A protein surface that mixes exposed aromatic rings with charged groups poses a double problem: a binder must cover the greasy parts without stranding the polar ones away from water. Our target, a carbohydrate-binding domain-containing protein from Pseudomonadota, presents such a surface across strands and loops.

Target: MKILLTSLSLGAALTLGAADANAAEVIAIEQTDQAPLSDGRCGSEEWKLATKIELPAQVAVYLMHDRNSLFVCAKGKAEDYTVIDLYIEDAETGHFHNLHASAQLGQRLRTDKEWSETKFWELEDWSGFWVPYAGNEETEEGVRTKFLEGSHREIQVLRKKFVGNSWKMMIEVSGVHHEGKYGAQFIYPDNAVDIDESTWGTFSFSNSKSVRD

Starting nanobody: QVQLVESGGGSVQAGGSLRLSCVASGDTISNYSMGWFRQAPGKEREGVAALNTLVGIAYYADSVKGRFTVSLDNAKNTVYLQMNSLKPEDTALYYCAATPATRFGGSSDEFYNYWGQGTQVTVSA

All structures and effects here come from computation, not experiment. Numbering is sequential along each chain and follows no antibody scheme.

At the outset, the binder's CDR2 loop rests on target Trp121 and Trp130, while CDR3 hydrogen-bonds to the target backbone and reaches across to target Leu158. Each mutant is built on the current lead and compared with it, beginning with this nanobody.

The predicted effect of Y59M is reduced target engagement. In CDR2, Tyr59 only grazes target Trp121, whereas methionine settles against it and target Phe120. However, binder Leu54 loses its contact with target Trp130, which may outweigh the local gain.

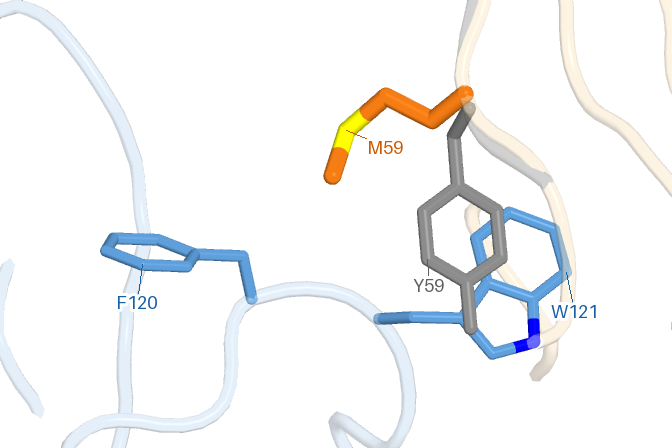
Y59M beside target Phe120 and Trp121, with the old binder laid onto the new pose, the old side chain gray, the new one orange and target residues blue. These views use one predicted model apiece and draw its polar contacts as dashes; the discussion ignores those that don't recur across predictions.

The model suggests that F104Y leaves affinity about where it was, so the lead is unchanged. In CDR3, Phe104 lies against target Trp121 and Leu123, and its backbone hydrogen-bonds to target Ser127. Tyrosine keeps all but the Trp121 contact, which binder Val55 picks up. An added hydroxyl seems tolerable.

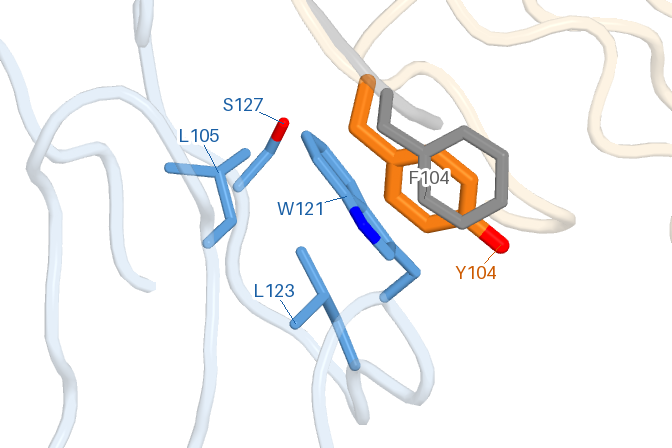
F104Y among target Leu105, Trp121, Leu123 and Ser127.

With the current lead as the baseline, F111S sharply lowers predicted affinity. The CDR3 ring of Phe111 spans target Asp125, Trp126, Ser127, Gln156 and Leu158. With serine, no reliable complex emerges, presumably because a small polar group cannot cover that patch.

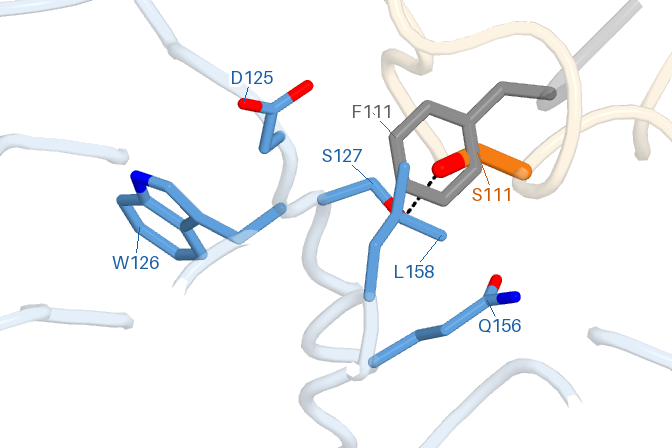
F111S facing target Asp125, Trp126, Ser127, Gln156 and Leu158.

The computed outcome of F111V is a greatly destabilized complex. Valine is hydrophobic, yet the binder again cannot be placed with confidence. Greasiness alone thus appears insufficient without the reach and flat face of the ring.

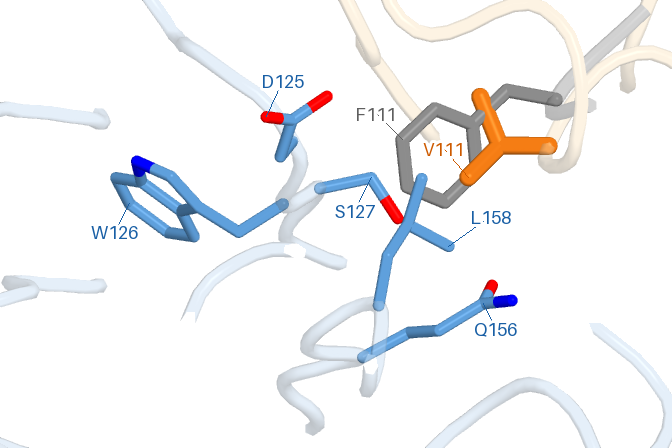
F111V facing target Asp125, Trp126, Ser127, Gln156 and Leu158.

For E110F, predicted engagement improves, and this mutant becomes the current lead. Glu110 in CDR3 touches target Leu158 and forms a salt bridge with target Lys160. Phenylalanine gives up the bridge, keeps Leu158 and adds target Asn68. Exposed salt bridges often earn little because water competes for both charges, so covering more surface may be the better bargain.

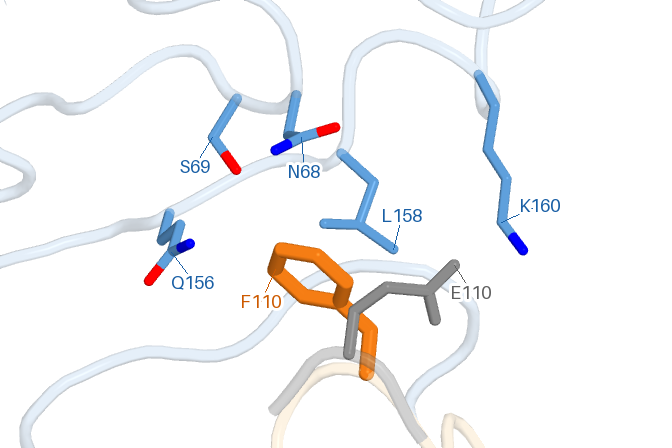
E110F near target Asn68, Leu158 and Lys160.

Modelling suggests that V55Y/F110Q/F111E leaves affinity far lower than before. In the lead, binder Val55 touches target Trp130, and both CDR3 phenylalanines at 110 and 111 meet target Leu158. The mutant has no dependable pose. Losing Phe111 could suffice, judging by the single swaps, but the effects cannot be separated.

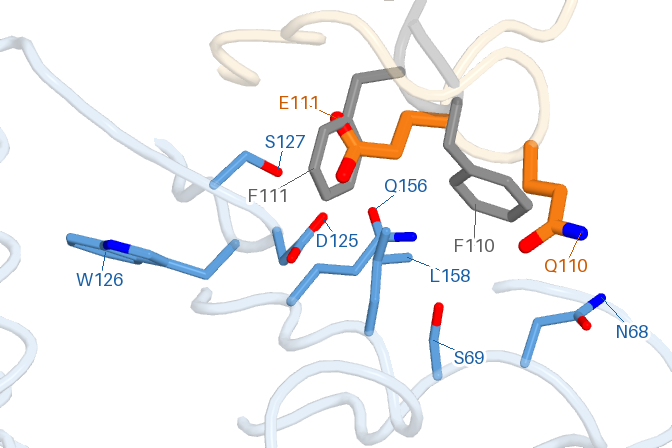
F111E and F110Q near target Asn68, Asp125, Trp126 and Leu158.

Against the current lead, Y59F/F104D/F110Y greatly lowers expected affinity. Binder residue 59 loosens its contact with target Glu122, while Asp104 and Tyr110 keep their predecessors' partners, so the contacts explain little. Burying a carboxylate against target Trp121 and Leu123 is a plausible cost, though it is not isolated here.

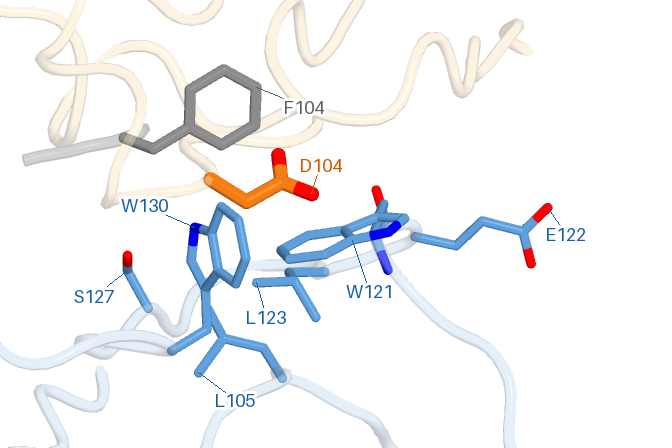
F104D among target Leu105, Trp121, Leu123 and Ser127.

F104I is predicted to destabilize the complex. Isoleucine retains the backbone bond to target Ser127 but exchanges target Trp121 and Leu123 for Leu105. Hydrogen bonds from binder Ala101 to target Trp130 and from binder Ser108 to target Asp125 also vanish, suggesting that the branched side chain shifts the loop.

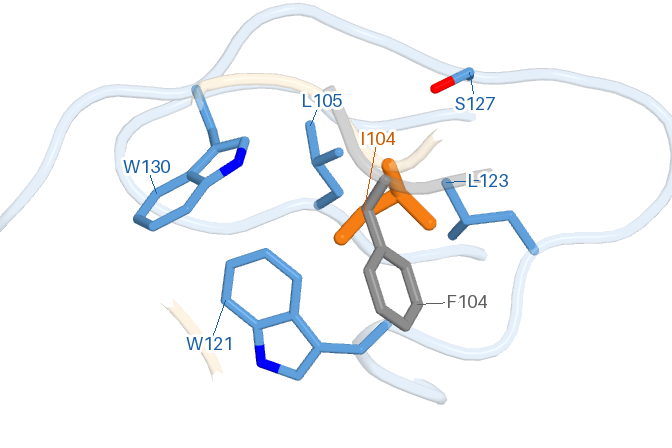
F104I with target Leu105, Trp121, Leu123 and Trp130.

The computed effect of F104R is severely reduced engagement. No convincing pose remains once arginine replaces the ring against target Trp121 and Leu123. A long, charged side chain probably suits this hydrophobic spot poorly.

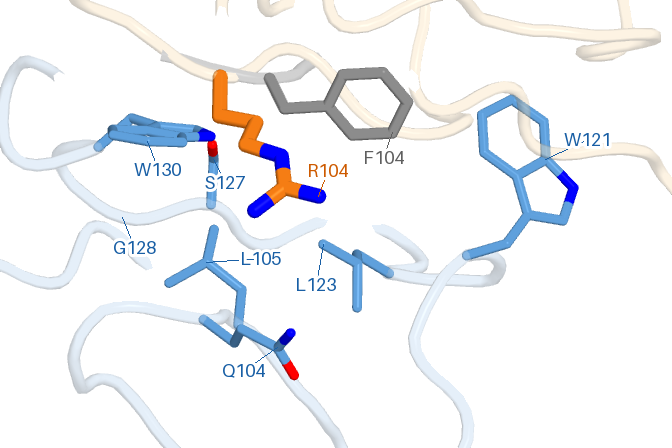
F104R near target Leu105, Trp121, Leu123 and Trp130.

According to the model, I57V/A101K/F110R leaves affinity much lower. Binder residues 57 and 101 let go of target Trp121 and Trp130, respectively. Arg110 leaves target Asn68 and Leu158 for a salt bridge with Asp125, but sits near the like charge of target Lys160. Binder Thr102 and Ser108 lose hydrogen bonds, while Ala50, Tyr59 and Ala61 meet target Trp121. The whole interface seems to shift, and no single swap can be blamed.

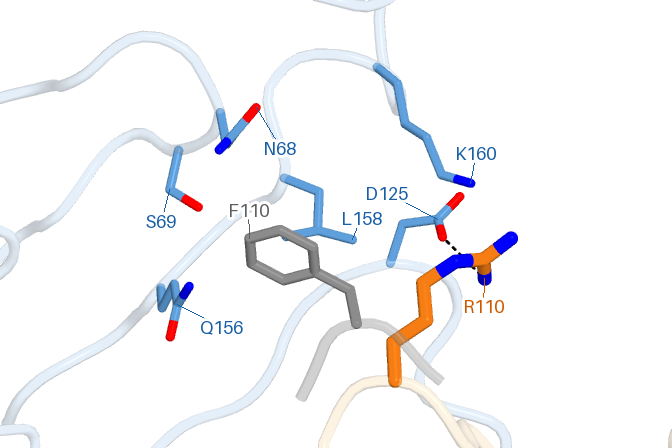
F110R with target Asn68, Asp125, Leu158 and Lys160.

Taking the current lead as the baseline, I57V/F104L/F111M steeply lowers predicted affinity. These swaps shrink side chains resting on target Trp121 and remove the ring beside target Trp126. The resulting placement is too uncertain to show new contacts.

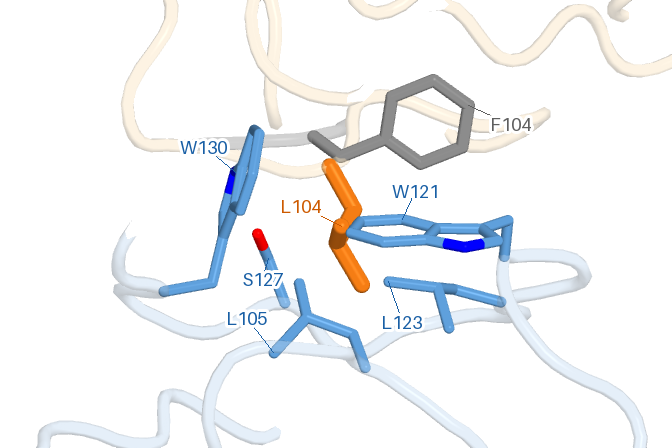
F104L near target Trp121 and Leu123, with the mutant laid onto the earlier design's pose.

The modelled outcome of F104L alone is a much less stable complex. Leucine still touches target Trp121 and Leu123 and keeps the backbone bond to Ser127, so the contacts explain neither the loss nor why it exceeds that with isoleucine. Since only tyrosine has matched phenylalanine, we can infer that this position prefers an aromatic ring.

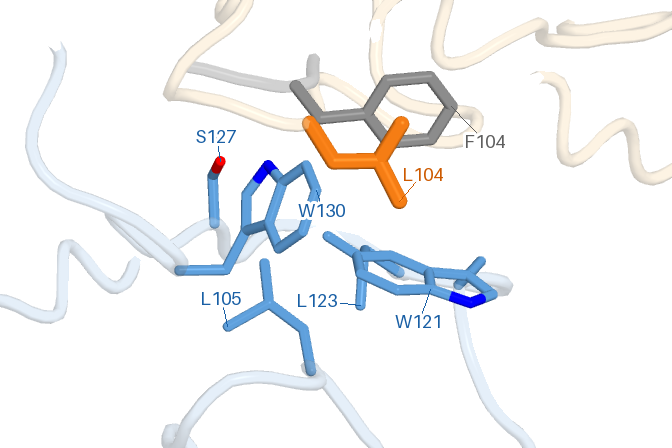
F104L among target Leu105, Trp121, Leu123 and Ser127.

With T102I/S107M/F111H, predicted engagement falls far below the lead's. Beforehand, binder Thr102 lies on target Phe129 and bonds through its backbone to Trp130, while binder Ser107 brushes target Leu123. Afterwards there is no trustworthy pose. Histidine may be too small and polar to replace Phe111, although the accompanying swaps could contribute.

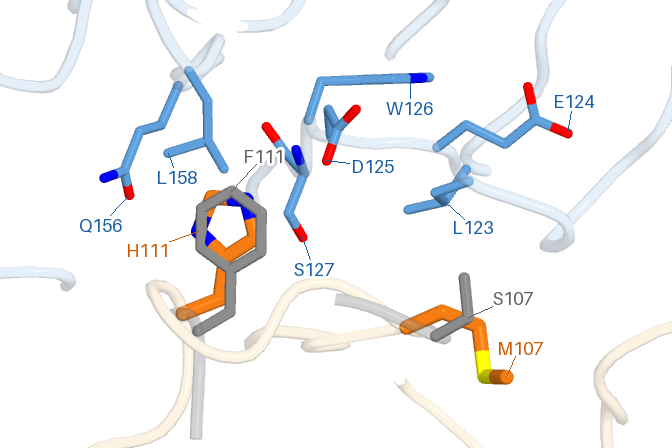
F111H and S107M near target Leu123, Asp125, Trp126 and Leu158.

The model suggests that I57K leaves affinity higher than before, and the swap joins E110F in the current lead. Like isoleucine, this CDR2 lysine rests on target Trp121. Elsewhere, binder Thr102 gains target Val131 and binder Ser107 bonds to the backbone of target Leu123, while binder Arg103 loses its hydrogen bond to target Ser38. Lysine's hydrocarbon stem can preserve packing, and its charge may suit the indole ring or the acidic loop around it, though no salt bridge appears.

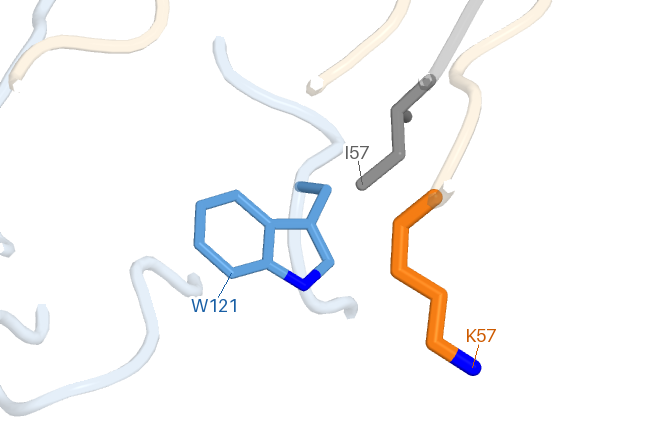
I57K beside target Trp121.

Relative to this lead, A101F/R103K/F104L drastically lowers computed affinity. The original CDR3 stretch hydrogen-bonds to target Trp130, Gln156 and Ser127, whereas the mutant finds no well-defined position. F104L was costly by itself, so we learn little about its companions.

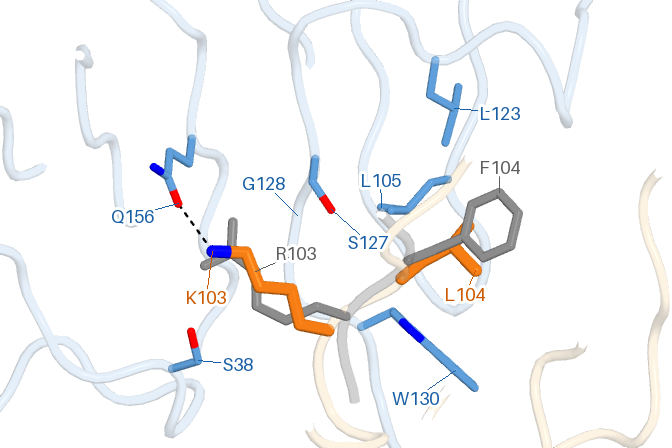
F104L and R103K near target Ser38, Leu123, Ser127 and Gln156.

The expected outcome of L54R/Y59F/S108W is strong destabilization. In the lead, binder Leu54 and Tyr59 touch target Trp130 and Glu122, respectively, and binder Ser108 hydrogen-bonds to target Asp125. New charge at 54 or bulk at 108 might disrupt this fit, but without a credible pose we cannot tell.

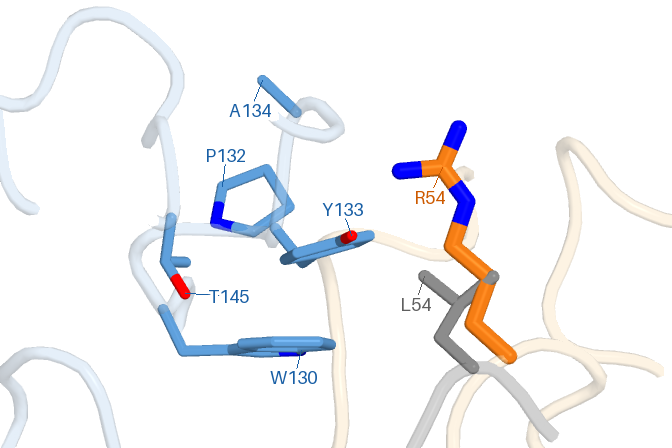
L54R near target Trp130, Pro132 and Tyr133.

The predicted effect of Y59M on the current lead is improved engagement, and the swap is carried forward. Binder Tyr59 now lies against target Glu122; methionine keeps that contact and adds target Trp121, this time without dislodging binder Leu54. The same swap hurt before E110F and I57K were present. Nearby Lys57 may account for the reversal, but the safer lesson is that a swap's value depends on its background.

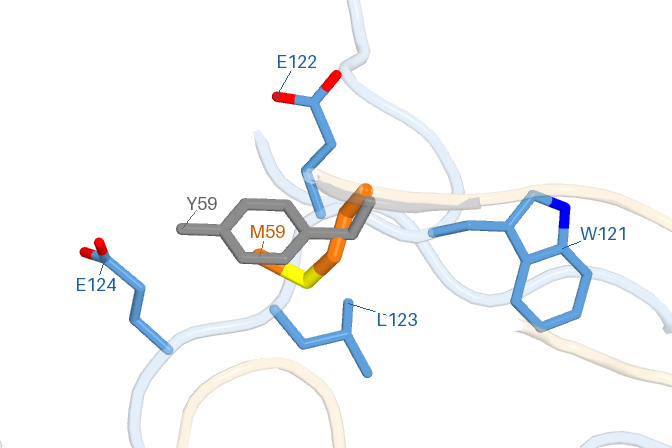
Y59M beside target Trp121, Glu122, Leu123 and Glu124.

Modelling indicates that V55I/T99I/T102L leaves affinity higher, and all three swaps are kept. Binder Ile55 retains valine's contacts with target Trp121 and Trp130. In CDR3, Ile99 just reaches target Ser127, where threonine had no lasting contact. Leu102 keeps target Phe129 and the backbone bonds to Trp130 while trading target Ala134 for Pro132, and binder Arg103 also gains target Phe129. Extra hydrocarbon plausibly fills out this nonpolar region, but the credit belongs to the set.

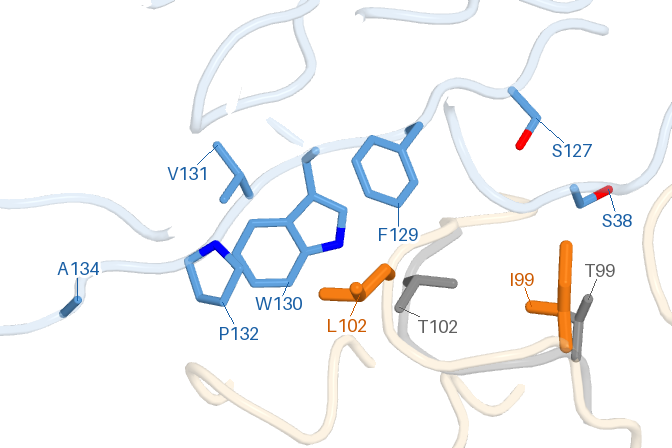
T102L and T99I near target Ser127, Phe129, Trp130 and Pro132.

The best design overall carries V55I/I57K/Y59M/T99I/T102L/E110F. Its interface is modelled with confidence, and it is predicted to bind far better than the starting nanobody.

Final sequence: QVQLVESGGGSVQAGGSLRLSCVASGDTISNYSMGWFRQAPGKEREGVAALNTLIGKAMYADSVKGRFTVSLDNAKNTVYLQMNSLKPEDTALYYCAAIPALRFGGSSDFFYNYWGQGTQVTVSA

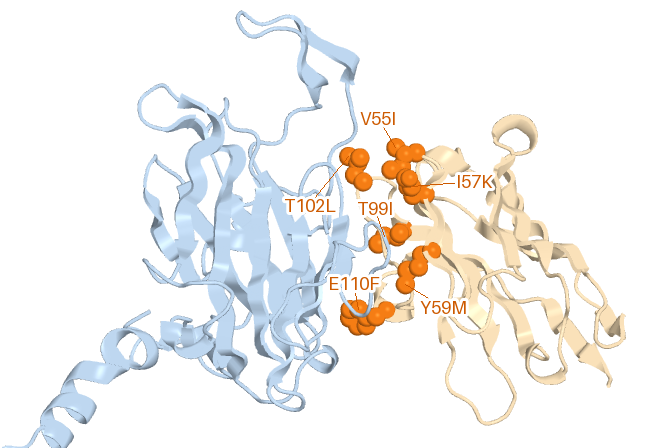
The whole final complex, with the target pale blue, the binder pale orange and side chains that differ from the start as orange spheres.

What, then, does this target want? The predictions favor aromatic rings in CDR3: phenylalanine or tyrosine at 104 beside target Leu123, phenylalanine at 111 across the patch around target Trp126, and phenylalanine at 110 against target Asn68 and Leu158. Around these rings, the favored designs preserve backbone hydrogen bonds from binder 101 and 102 to target Trp130, along with bonds from binder Arg103, Ser107 and Ser108 to target Gln156, Leu123 and Asp125, respectively.

They also favor hydrocarbon over the target's loops around Trp121 and Trp130, supplied by binder Leu54, Ile55, Leu102, the stem of Lys57 and, in this background, Met59. They argue against small side chains at binder 111, aliphatic or charged ones at 104, and swaps that gain a local contact at the expense of the hold on target Trp130.